A binder for this site on the ribonuclease VapC from Planctomycetota has to cover a hydrophobic patch on a helical surface while satisfying the polar groups around it. That rim carries both carboxylates and arginines, so a charge that suits one part of it may be repelled a short distance away.

Target sequence: MIVVDASVAAKWLLPEAGEQEAQALLDSEERLAAPESIRIEVAGAVIKRYRSGKLEETDARSRCAFWQSLIDSRLQLFPVEALFDRAMALAFQLKHGLPDCLYLAAAGDIGAGLITADRTLFERGKAVHERITLLAGVDPH

Starting nanobody sequence: QVQLVESGGGLVQPGRSLRLSCAASGYTSSYIVMAWYRQAPGKQRELVASILVSGSRNYADSVKGRFTISRDNGKNTVYLQMNSLKPEDTAVYYCNVNFGDYWGQGTQVTVSS

The predicted pose of the binder on its target:
Amino acid sequence: MIVVDASVAAKWLLPEAGEQEAQALLDSEERLAAPESIRIEVAGAVIKRYRSGKLEETDARSRCAFWQSLIDSRLQLFPVEALFDRAMALAFQLKHGLPDCLYLAAAGDIGAGLITADRTLFERGKAVHERITLLAGVDPH
Amino acid sequence: QVQLVESGGGLVQPGRSLRLSCAASGYTSSYIVMAWYRQAPGKQRELVASILVSGSRNYADSVKGRFTISRDNGKNTVYLQMNSLKPEDTAVYYCNVNFGDYWGQGTQVTVSS
């Protein structure tokens, strides 16, 4: 089982650098996991594209429906309430944003690896989680 | 690697019908979503219709009631039945799977007198 964050999952809905590597995770037999907050975070990225005029409404609605089906078929979600105290402690320890610390807390709790496309989370998360990986193909050099 | 082959386009008079098909290969599982986009000259590619593996469908307002999307999950094939065609439907039509950045050559649909 591998924890993925919103930076990875957004690439399934909004293709960009690292799309192929993110798709490989989705195509694998590996069970994927995340805090339930990922539901809102990724859908919010689609809505932001719609609000800025970069996606038409029908397209944005279709991508959100796809996201819901992906969650239901491929992701095991963990309640934010169950992660909150550890995520708060990590946020103070690392001086890092609380939403990102939910992913570290989840990975620590289930003894799983964490894959992120966020370089800041990768660099700071190493201090508390050995099995953190930066998604390949997201760094243009 | 995903390969997408669109077919069924052509030149038709307004009010006539066409049926497009697209075969997706290079992957053995059913795609969660299959979709049709279209692009007219000088315009951005736009979503026409999408269908989830569950059968749930979504349509652009400009084609509702005239176009029907369907799929054959066993063949990874998506169809677009286009009825009551208008000159405004003139475009290259592309299929897409899972909203990926993989595109075939498309199939030209031209609606004119």

All structures and effects on binding described here come from prediction, and none from a laboratory test. Residues are numbered sequentially along each chain, without an antibody numbering scheme.

In the starting model, the binder's Ile32 and Val33 in CDR1 and Asn98 and Phe99 in CDR3 gather around the target's Phe66. CDR2 lies along the same helix, at the target's Thr58, Ser62 and Ala65, and framework Tyr37 hydrogen bonds to the target's Asp59 and Arg63. The binder's Tyr27 and Asp101 reach the target's Asp27 and Glu19, respectively. Each trial is made on, and compared with, the best design so far, called the reference.

Trial 1, N58D with D101N, gives a large gain in predicted affinity. In CDR2, Asn58 hydrogen bonds to the target's Ser62 and Thr58 backbone, whereas Asp58 rests against that threonine and forms a salt bridge with the target's Arg61. In CDR3, Asp101 makes a backbone hydrogen bond to the target's Glu19 but holds a negative charge beside it. Neutral Asn101 still hydrogen bonds there and also meets the target's Pro15. Both edits plausibly improve the match of charges, though this trial cannot divide the credit. Both are carried forward.

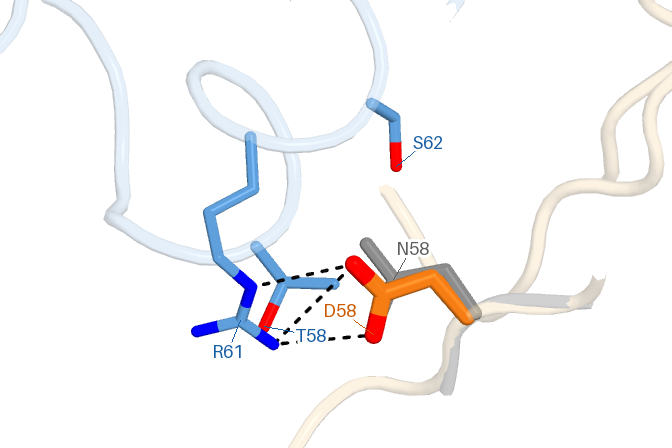
N58D beside the target's Thr58, Arg61 and Ser62, with the old side chain in gray, the new one in orange and target residues in blue. Only one of the repeated predictions is pictured each time, with dashes for its possible hydrogen bonds; some don't hold up in repeat predictions, and the text doesn't count them.

In trial 2, it seems that S50K with L52E is strongly unfavorable to predicted binding. In the reference, CDR2's Ser50 hydrogen bonds to the target's Ser62 and Leu52 covers the target's Ala65. The edited binder adopts a different pose, with Lys50 finding no steady partner and Glu52 pairing with the target's Arg63 while lying close to its Asp59. Two long, charged side chains probably fit poorly against these small target residues. Neither edit is kept.

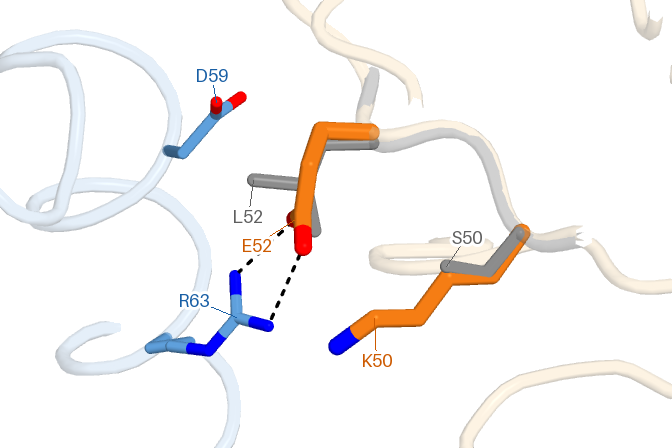
L52E and S50K with the target's Asp59 and Arg63, the old binder laid onto the new pose.

Trial 3 examines R57T with Y102N, and predicted binding is enhanced. Position 57 in CDR2 has no lasting contact with the target before or after. In CDR3, Tyr102 only grazes the target's Gln20, and Asn102 has no steady contact. The contacts do not explain the gain. Both edits enter the reference.

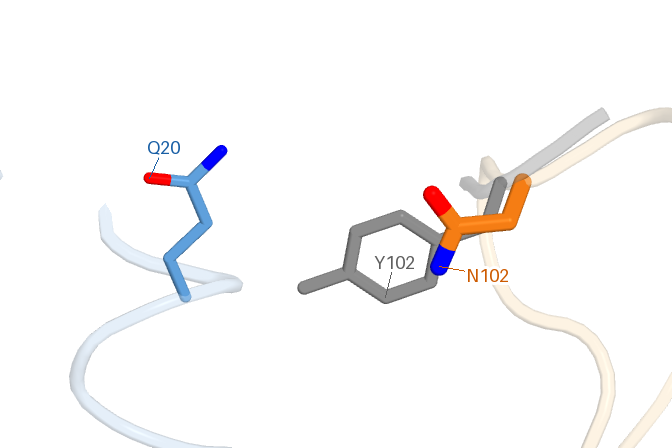
Y102N near the target's Gln20.

Following V33L and G100I in trial 4, the complex shows improved predicted binding. Leu33 keeps the contact that valine has with the target's Phe66 and extends to its Ser62. Gly100 hardly reaches the target's Pro15, while Ile100 lies against the target's Gln23. The binder's Tyr27 also gains hydrogen bonds to the target's Gln23 and Asp27, while the binder's Thr28 and Asn101 each give up a contact. The larger aliphatic side chains probably fill spare room at the interface, and both are kept.

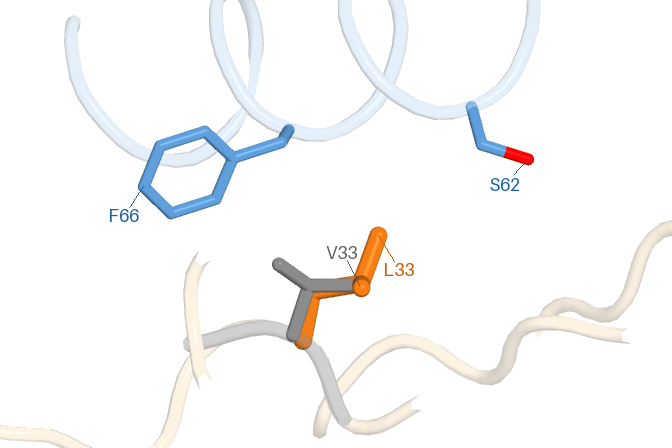
V33L against the target's Ser62 and Phe66.

Trial 5 enters I32F with F99Y, and the computed effect is strongly unfavorable for binding. Like isoleucine, Phe32 touches the target's Phe66 and Leu70, and it also reaches the target's Arg74. Tyr99 stays on the target's Arg63 and Phe66, but trades packing on its Ser62 for a hydrogen bond. The binder's Tyr27, Leu33 and Asp58 each lose a contact, which suggests that extra bulk at the center disturbs the surrounding fit. The reference stands.

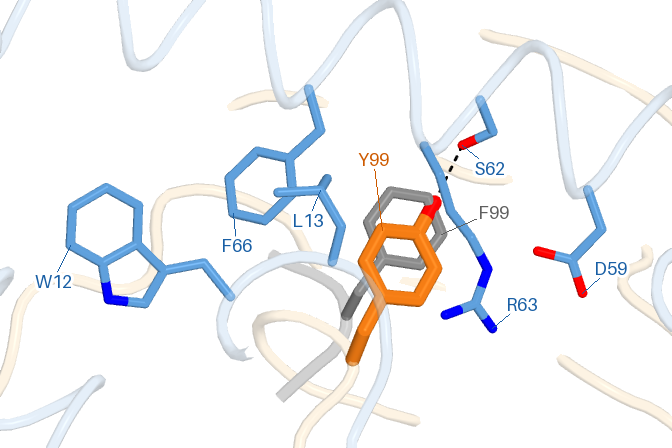
F99Y among the target's Trp12, Leu13, Asp59, Ser62, Arg63 and Phe66.

Under Y27H and Y59Q in trial 6, modelled binding is roughly preserved. Tyr27 in CDR1 hydrogen bonds to the target's Gln23 and Asp27, while His27 only brushes the aspartate. In CDR2, the backbone hydrogen bond from Tyr59 to the target's Thr58 fades to a marginal contact with Gln59. These bonds may be worth little because water can replace them. The edits are not carried forward.

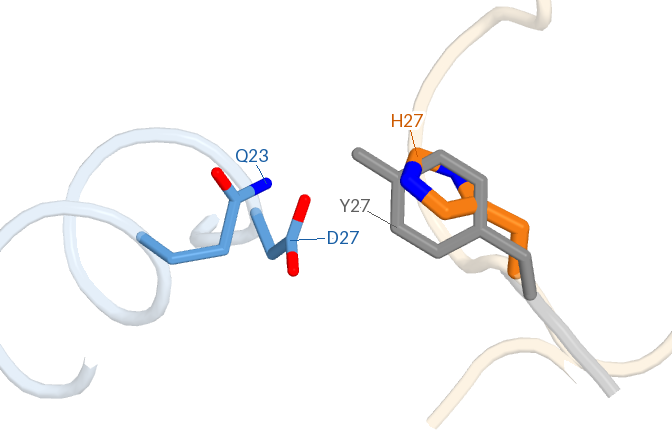
Y27H beside the target's Gln23 and Asp27.

Trial 7, D58N with Y59M, gives essentially no change in predicted affinity. Asn58 gives up the salt bridge to the target's Arg61 and sits only loosely on the helix, and Met59 lacks the backbone hydrogen bond to the target's Thr58. The binder's Lys64 is also no longer close to that arginine, so relief of a repulsion may offset the losses. The salt bridge appears dispensable here, hinting that D101N matters in trial 1. The reference is unchanged.

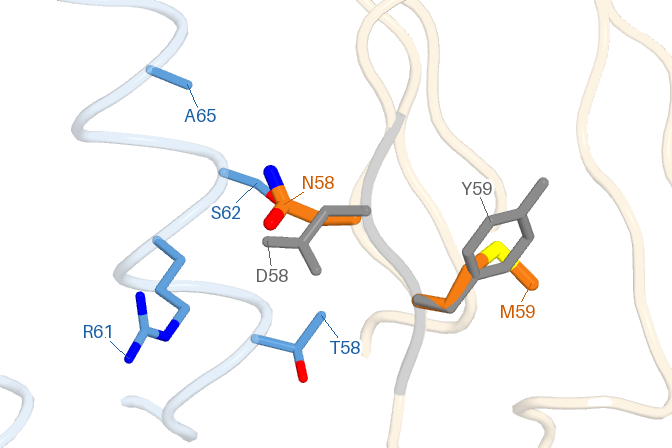
D58N and Y59M along the target's Thr58, Arg61, Ser62 and Ala65.

In trial 8, L52N with N101Y appears unfavorable to predicted binding. Leu52 gives the target's Ala65 a nonpolar partner, whereas Asn52 scarcely reaches it. Tyr101 spreads over the target's Glu19, Gln20 and Gln23 but lacks asparagine's hydrogen bond to the glutamate, and the binder's Tyr27 leaves the target's Asp27. Either the lost hydrophobic contact or the rearranged polar edge could be responsible. Both edits are dropped.

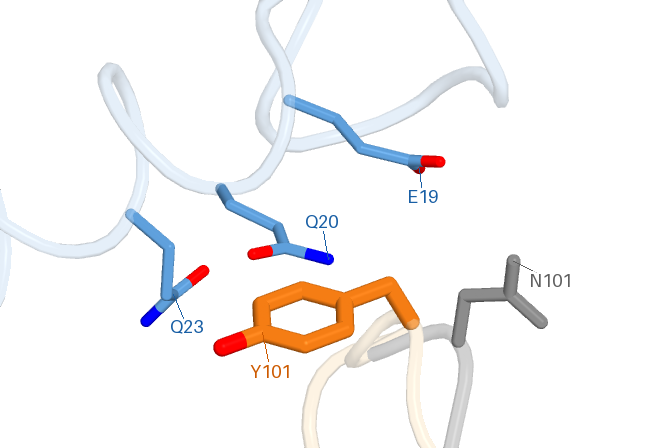
N101Y with the target's Glu19, Gln20 and Gln23.

Trial 9 examines I32V with D58Y, and predicted binding is diminished. Val32, one carbon smaller than isoleucine, holds the target's Phe66 but loses its Leu70. Tyr58 replaces the salt bridge with packing along the target's Arg61, Ser62 and Ala65, and the binder's Leu33 comes off that serine. Poorer coverage of the hydrophobic patch and a bulky ring in CDR2 are both plausible costs. The reference stays.

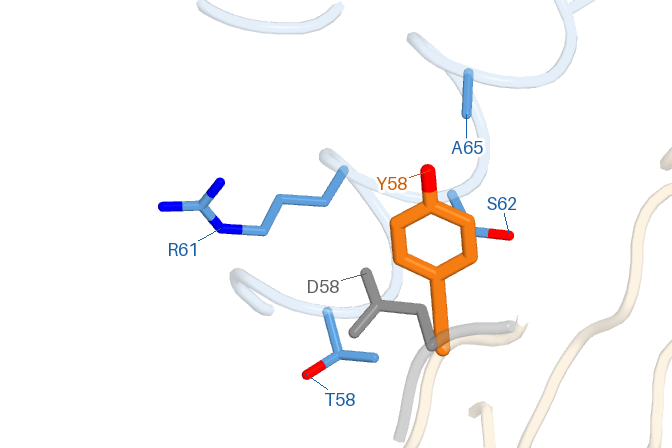
D58Y beside the target's Thr58, Arg61, Ser62 and Ala65.

Following I32F and D58Y in trial 10, the complex shows greatly impaired predicted binding. Phe32 again adds the target's Arg74 to its contacts with Phe66 and Leu70. Tyr58 lies on the target's Ser62 and Ala65 with no salt bridge, and the binder's Tyr59 loses its backbone hydrogen bond. This variant differs from that of trial 9 only at position 32, so alongside Tyr58, phenylalanine fares worse than valine despite touching more of the target. The ring may simply be the wrong shape. Neither edit is kept.

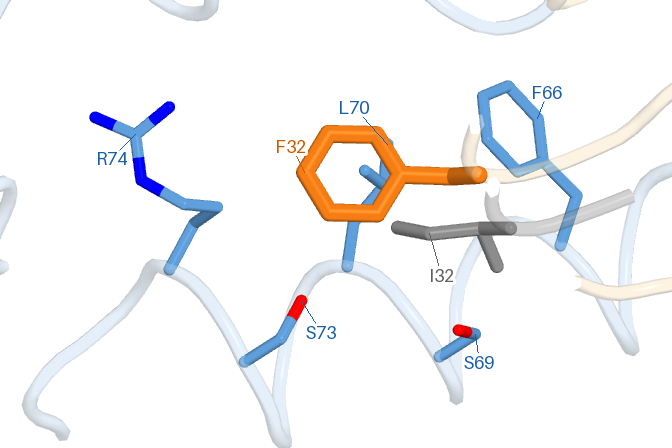
I32F near the target's Phe66, Ser69, Leu70, Ser73 and Arg74.

Trial 11 enters Y27L with L33Q, and the computed effect is strongly unfavorable for binding. Leu27 loses tyrosine's contacts with the target's Gln23 and Asp27. Gln33 still meets the target's Phe66 but no longer its Ser62. The binder's Ile32 also leaves the hydrophobic patch, and its Tyr37 loses the hydrogen bond to the target's Arg63. Since trial 6 tolerates losing the Tyr27 bonds, a polar amide in the hydrophobic center is the likelier cause, though it is not tested alone. The edits are discarded.

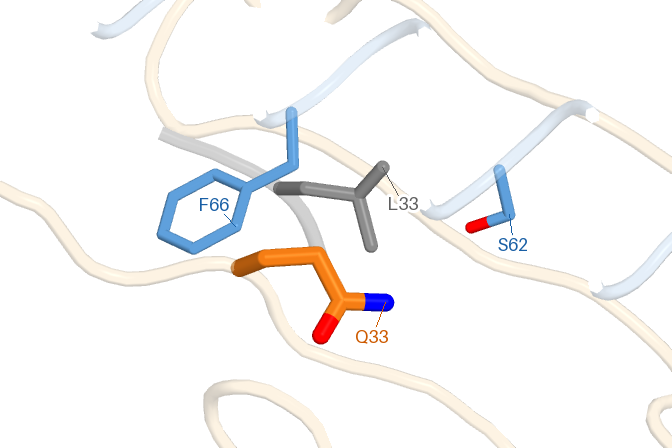
L33Q against the target's Ser62 and Phe66.

Under D58N and I100G in trial 12, modelled binding is impaired. Both edits restore starting residues. Asn58 exchanges the salt bridge for hydrogen bonds to the target's Ser62 and Thr58 backbone. Gly100 has no side chain to lay on the target's Gln23, and the binder's Tyr27 loses its hydrogen bonds too. Because D58N is tolerated in trial 7, suspicion falls on removing Ile100, which may both pack and steady CDR3. The reference stands.

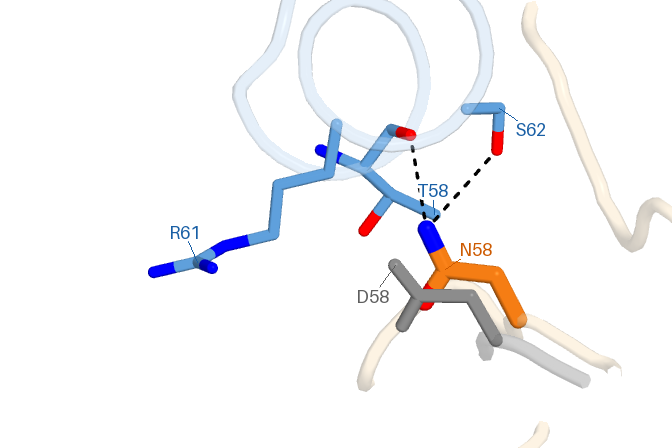
D58N beside the target's Thr58, Arg61 and Ser62.

Trial 13, I100V with N101V, gives a loss in predicted affinity. Val100 still contacts the target's Gln23. Val101 touches the target's Glu19 and Gln20, but its side chain cannot donate a hydrogen bond, and the bond to the glutamate disappears. That loss is a reasonable explanation, although the smaller residue at 100 may contribute. Neither edit is adopted.

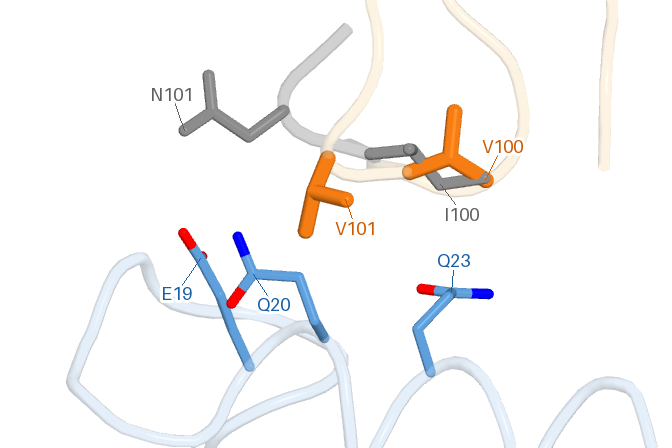
N101V and I100V with the target's Glu19, Gln20 and Gln23.

In trial 14, Y27K with I100L seems inconsequential for predicted binding. Lys27 gives up tyrosine's hydrogen bonds and only skims the target's Asp27, forming no salt bridge despite the opposite charge. The backbone of the binder's Ser29 bonds to that aspartate instead. Leu100 rests on the target's Gln23 as isoleucine does, suggesting that either shape serves. The reference is retained.

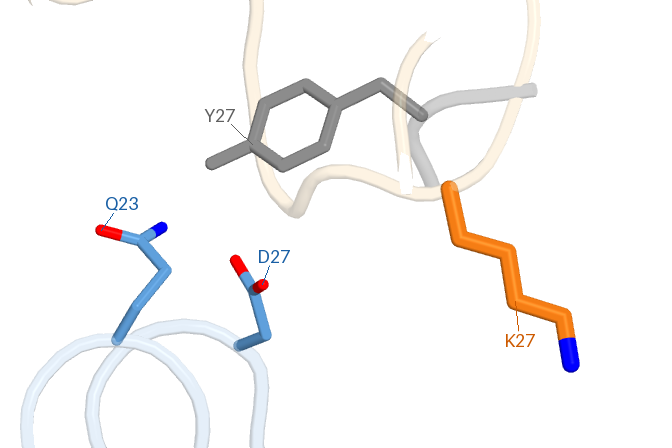
Y27K near the target's Gln23 and Asp27.

Trial 15 examines F99L with I100R, and predicted binding is diminished. Leu99 keeps the target's Arg63 and Phe66 and gains its Leu13, but loses its Ser62. Arg100 adds a hydrogen bond to the target's Gln23 and a salt bridge to its Asp27, while the binder's Tyr27 loses both partners. The new polar contacts may merely replace old ones, leaving nothing to pay for the missing aromatic ring. Both edits are dropped.

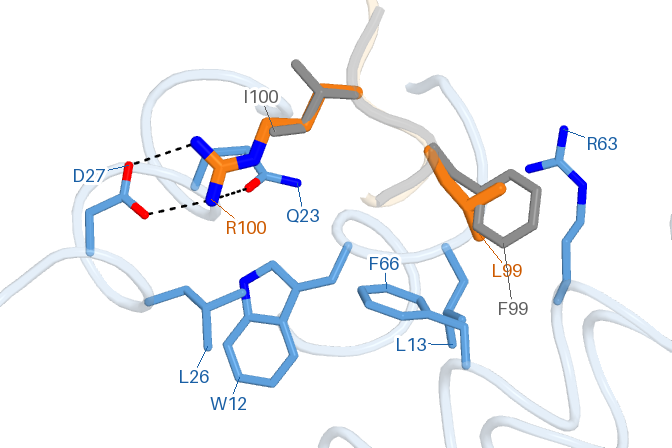
F99L and I100R among the target's Trp12, Leu13, Gln23, Leu26, Asp27, Arg63 and Phe66.

Following S29M and N98H in trial 16, the complex shows impaired predicted binding. Met29 packs against the target's Asp27, which serine only grazes, and His98 touches the target's Phe66 as asparagine does. The losses lie elsewhere: the binder's Leu33 leaves the target's Ser62, and Asn101 loses its hydrogen bond to the target's Glu19. The larger side chains may shift their neighbors out of place. The reference stays.

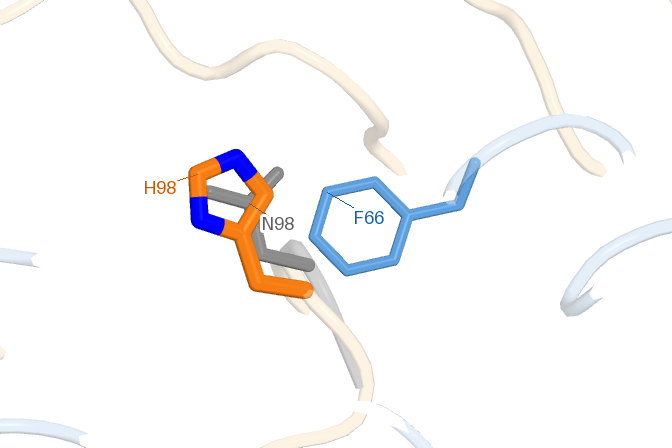
N98H against the target's Phe66.

Trial 17 enters Y59R with N101Q, and the computed effect is about neutral for binding. Arg59 loses the backbone hydrogen bond and makes only glancing contact with the target's Thr58 and Arg61. Gln101 lies against the target's Pro15 and Glu19 without asparagine's hydrogen bond, so a neutral amide may matter more here than that particular bond. The edits are not carried forward.

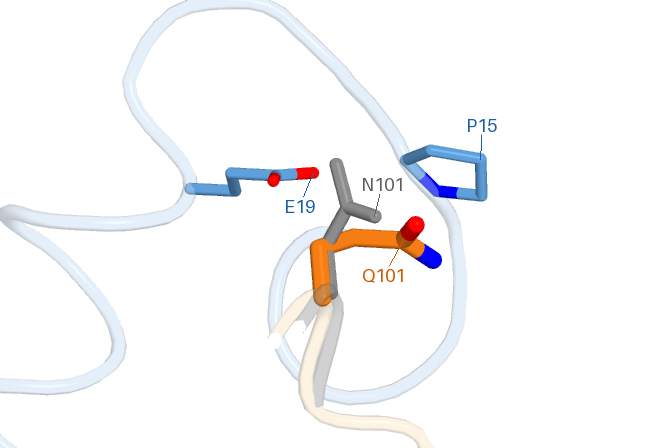
N101Q beside the target's Pro15 and Glu19.

The best design overall is the reference from trial 4, carrying V33L, R57T, N58D, G100I, D101N and Y102N. It is predicted to bind far better than the start, and its interface is modelled with confidence.

Final sequence: QVQLVESGGGLVQPGRSLRLSCAASGYTSSYILMAWYRQAPGKQRELVASILVSGSTDYADSVKGRFTISRDNGKNTVYLQMNSLKPEDTAVYYCNVNFINNWGQGTQVTVSS

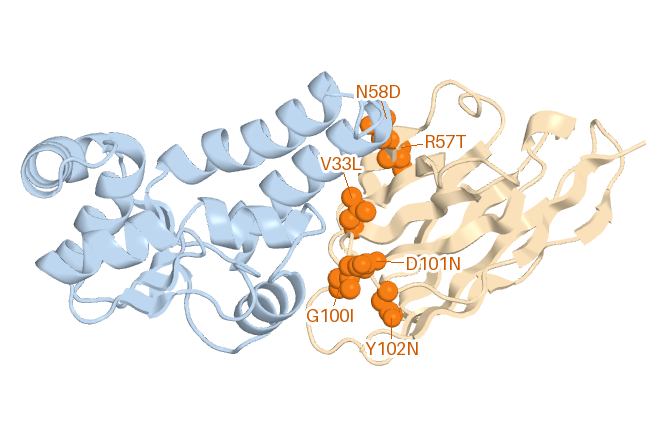
The whole final complex, with the target in pale blue, the binder in pale orange and side chains that differ from the start as orange spheres.

The predictions favor a closely fitted, mostly hydrophobic center around the target's Phe66, made of the binder's Ile32, Leu33, Asn98 and Phe99. Beside it, they favor the binder's small Ser50 at the target's Ser62 and nonpolar Leu52 at the target's Ala65. Framework Tyr37 and Leu47 also contact this helix but are untested. At the edge formed by the target's Glu19 and Gln23, they favor isoleucine or leucine at binder position 100 and a neutral amide at 101. The binder's Asp58 complements the target's Arg61, although asparagine can serve, and binder positions 27 and 59 accept several replacements.

Because every trial pairs two edits, these preferences for single residues remain inferences. On the binder, the predictions favor avoiding aromatic rings at 32 and 58, a polar residue at 33, long charged side chains at 50 and 52, extra bulk at 98 and 99, glycine at 100, and an acidic or hydrophobic residue at 101. Added contacts and salt bridges are a poor guide by themselves, and the better designs keep the fit around the target's Phe66 intact.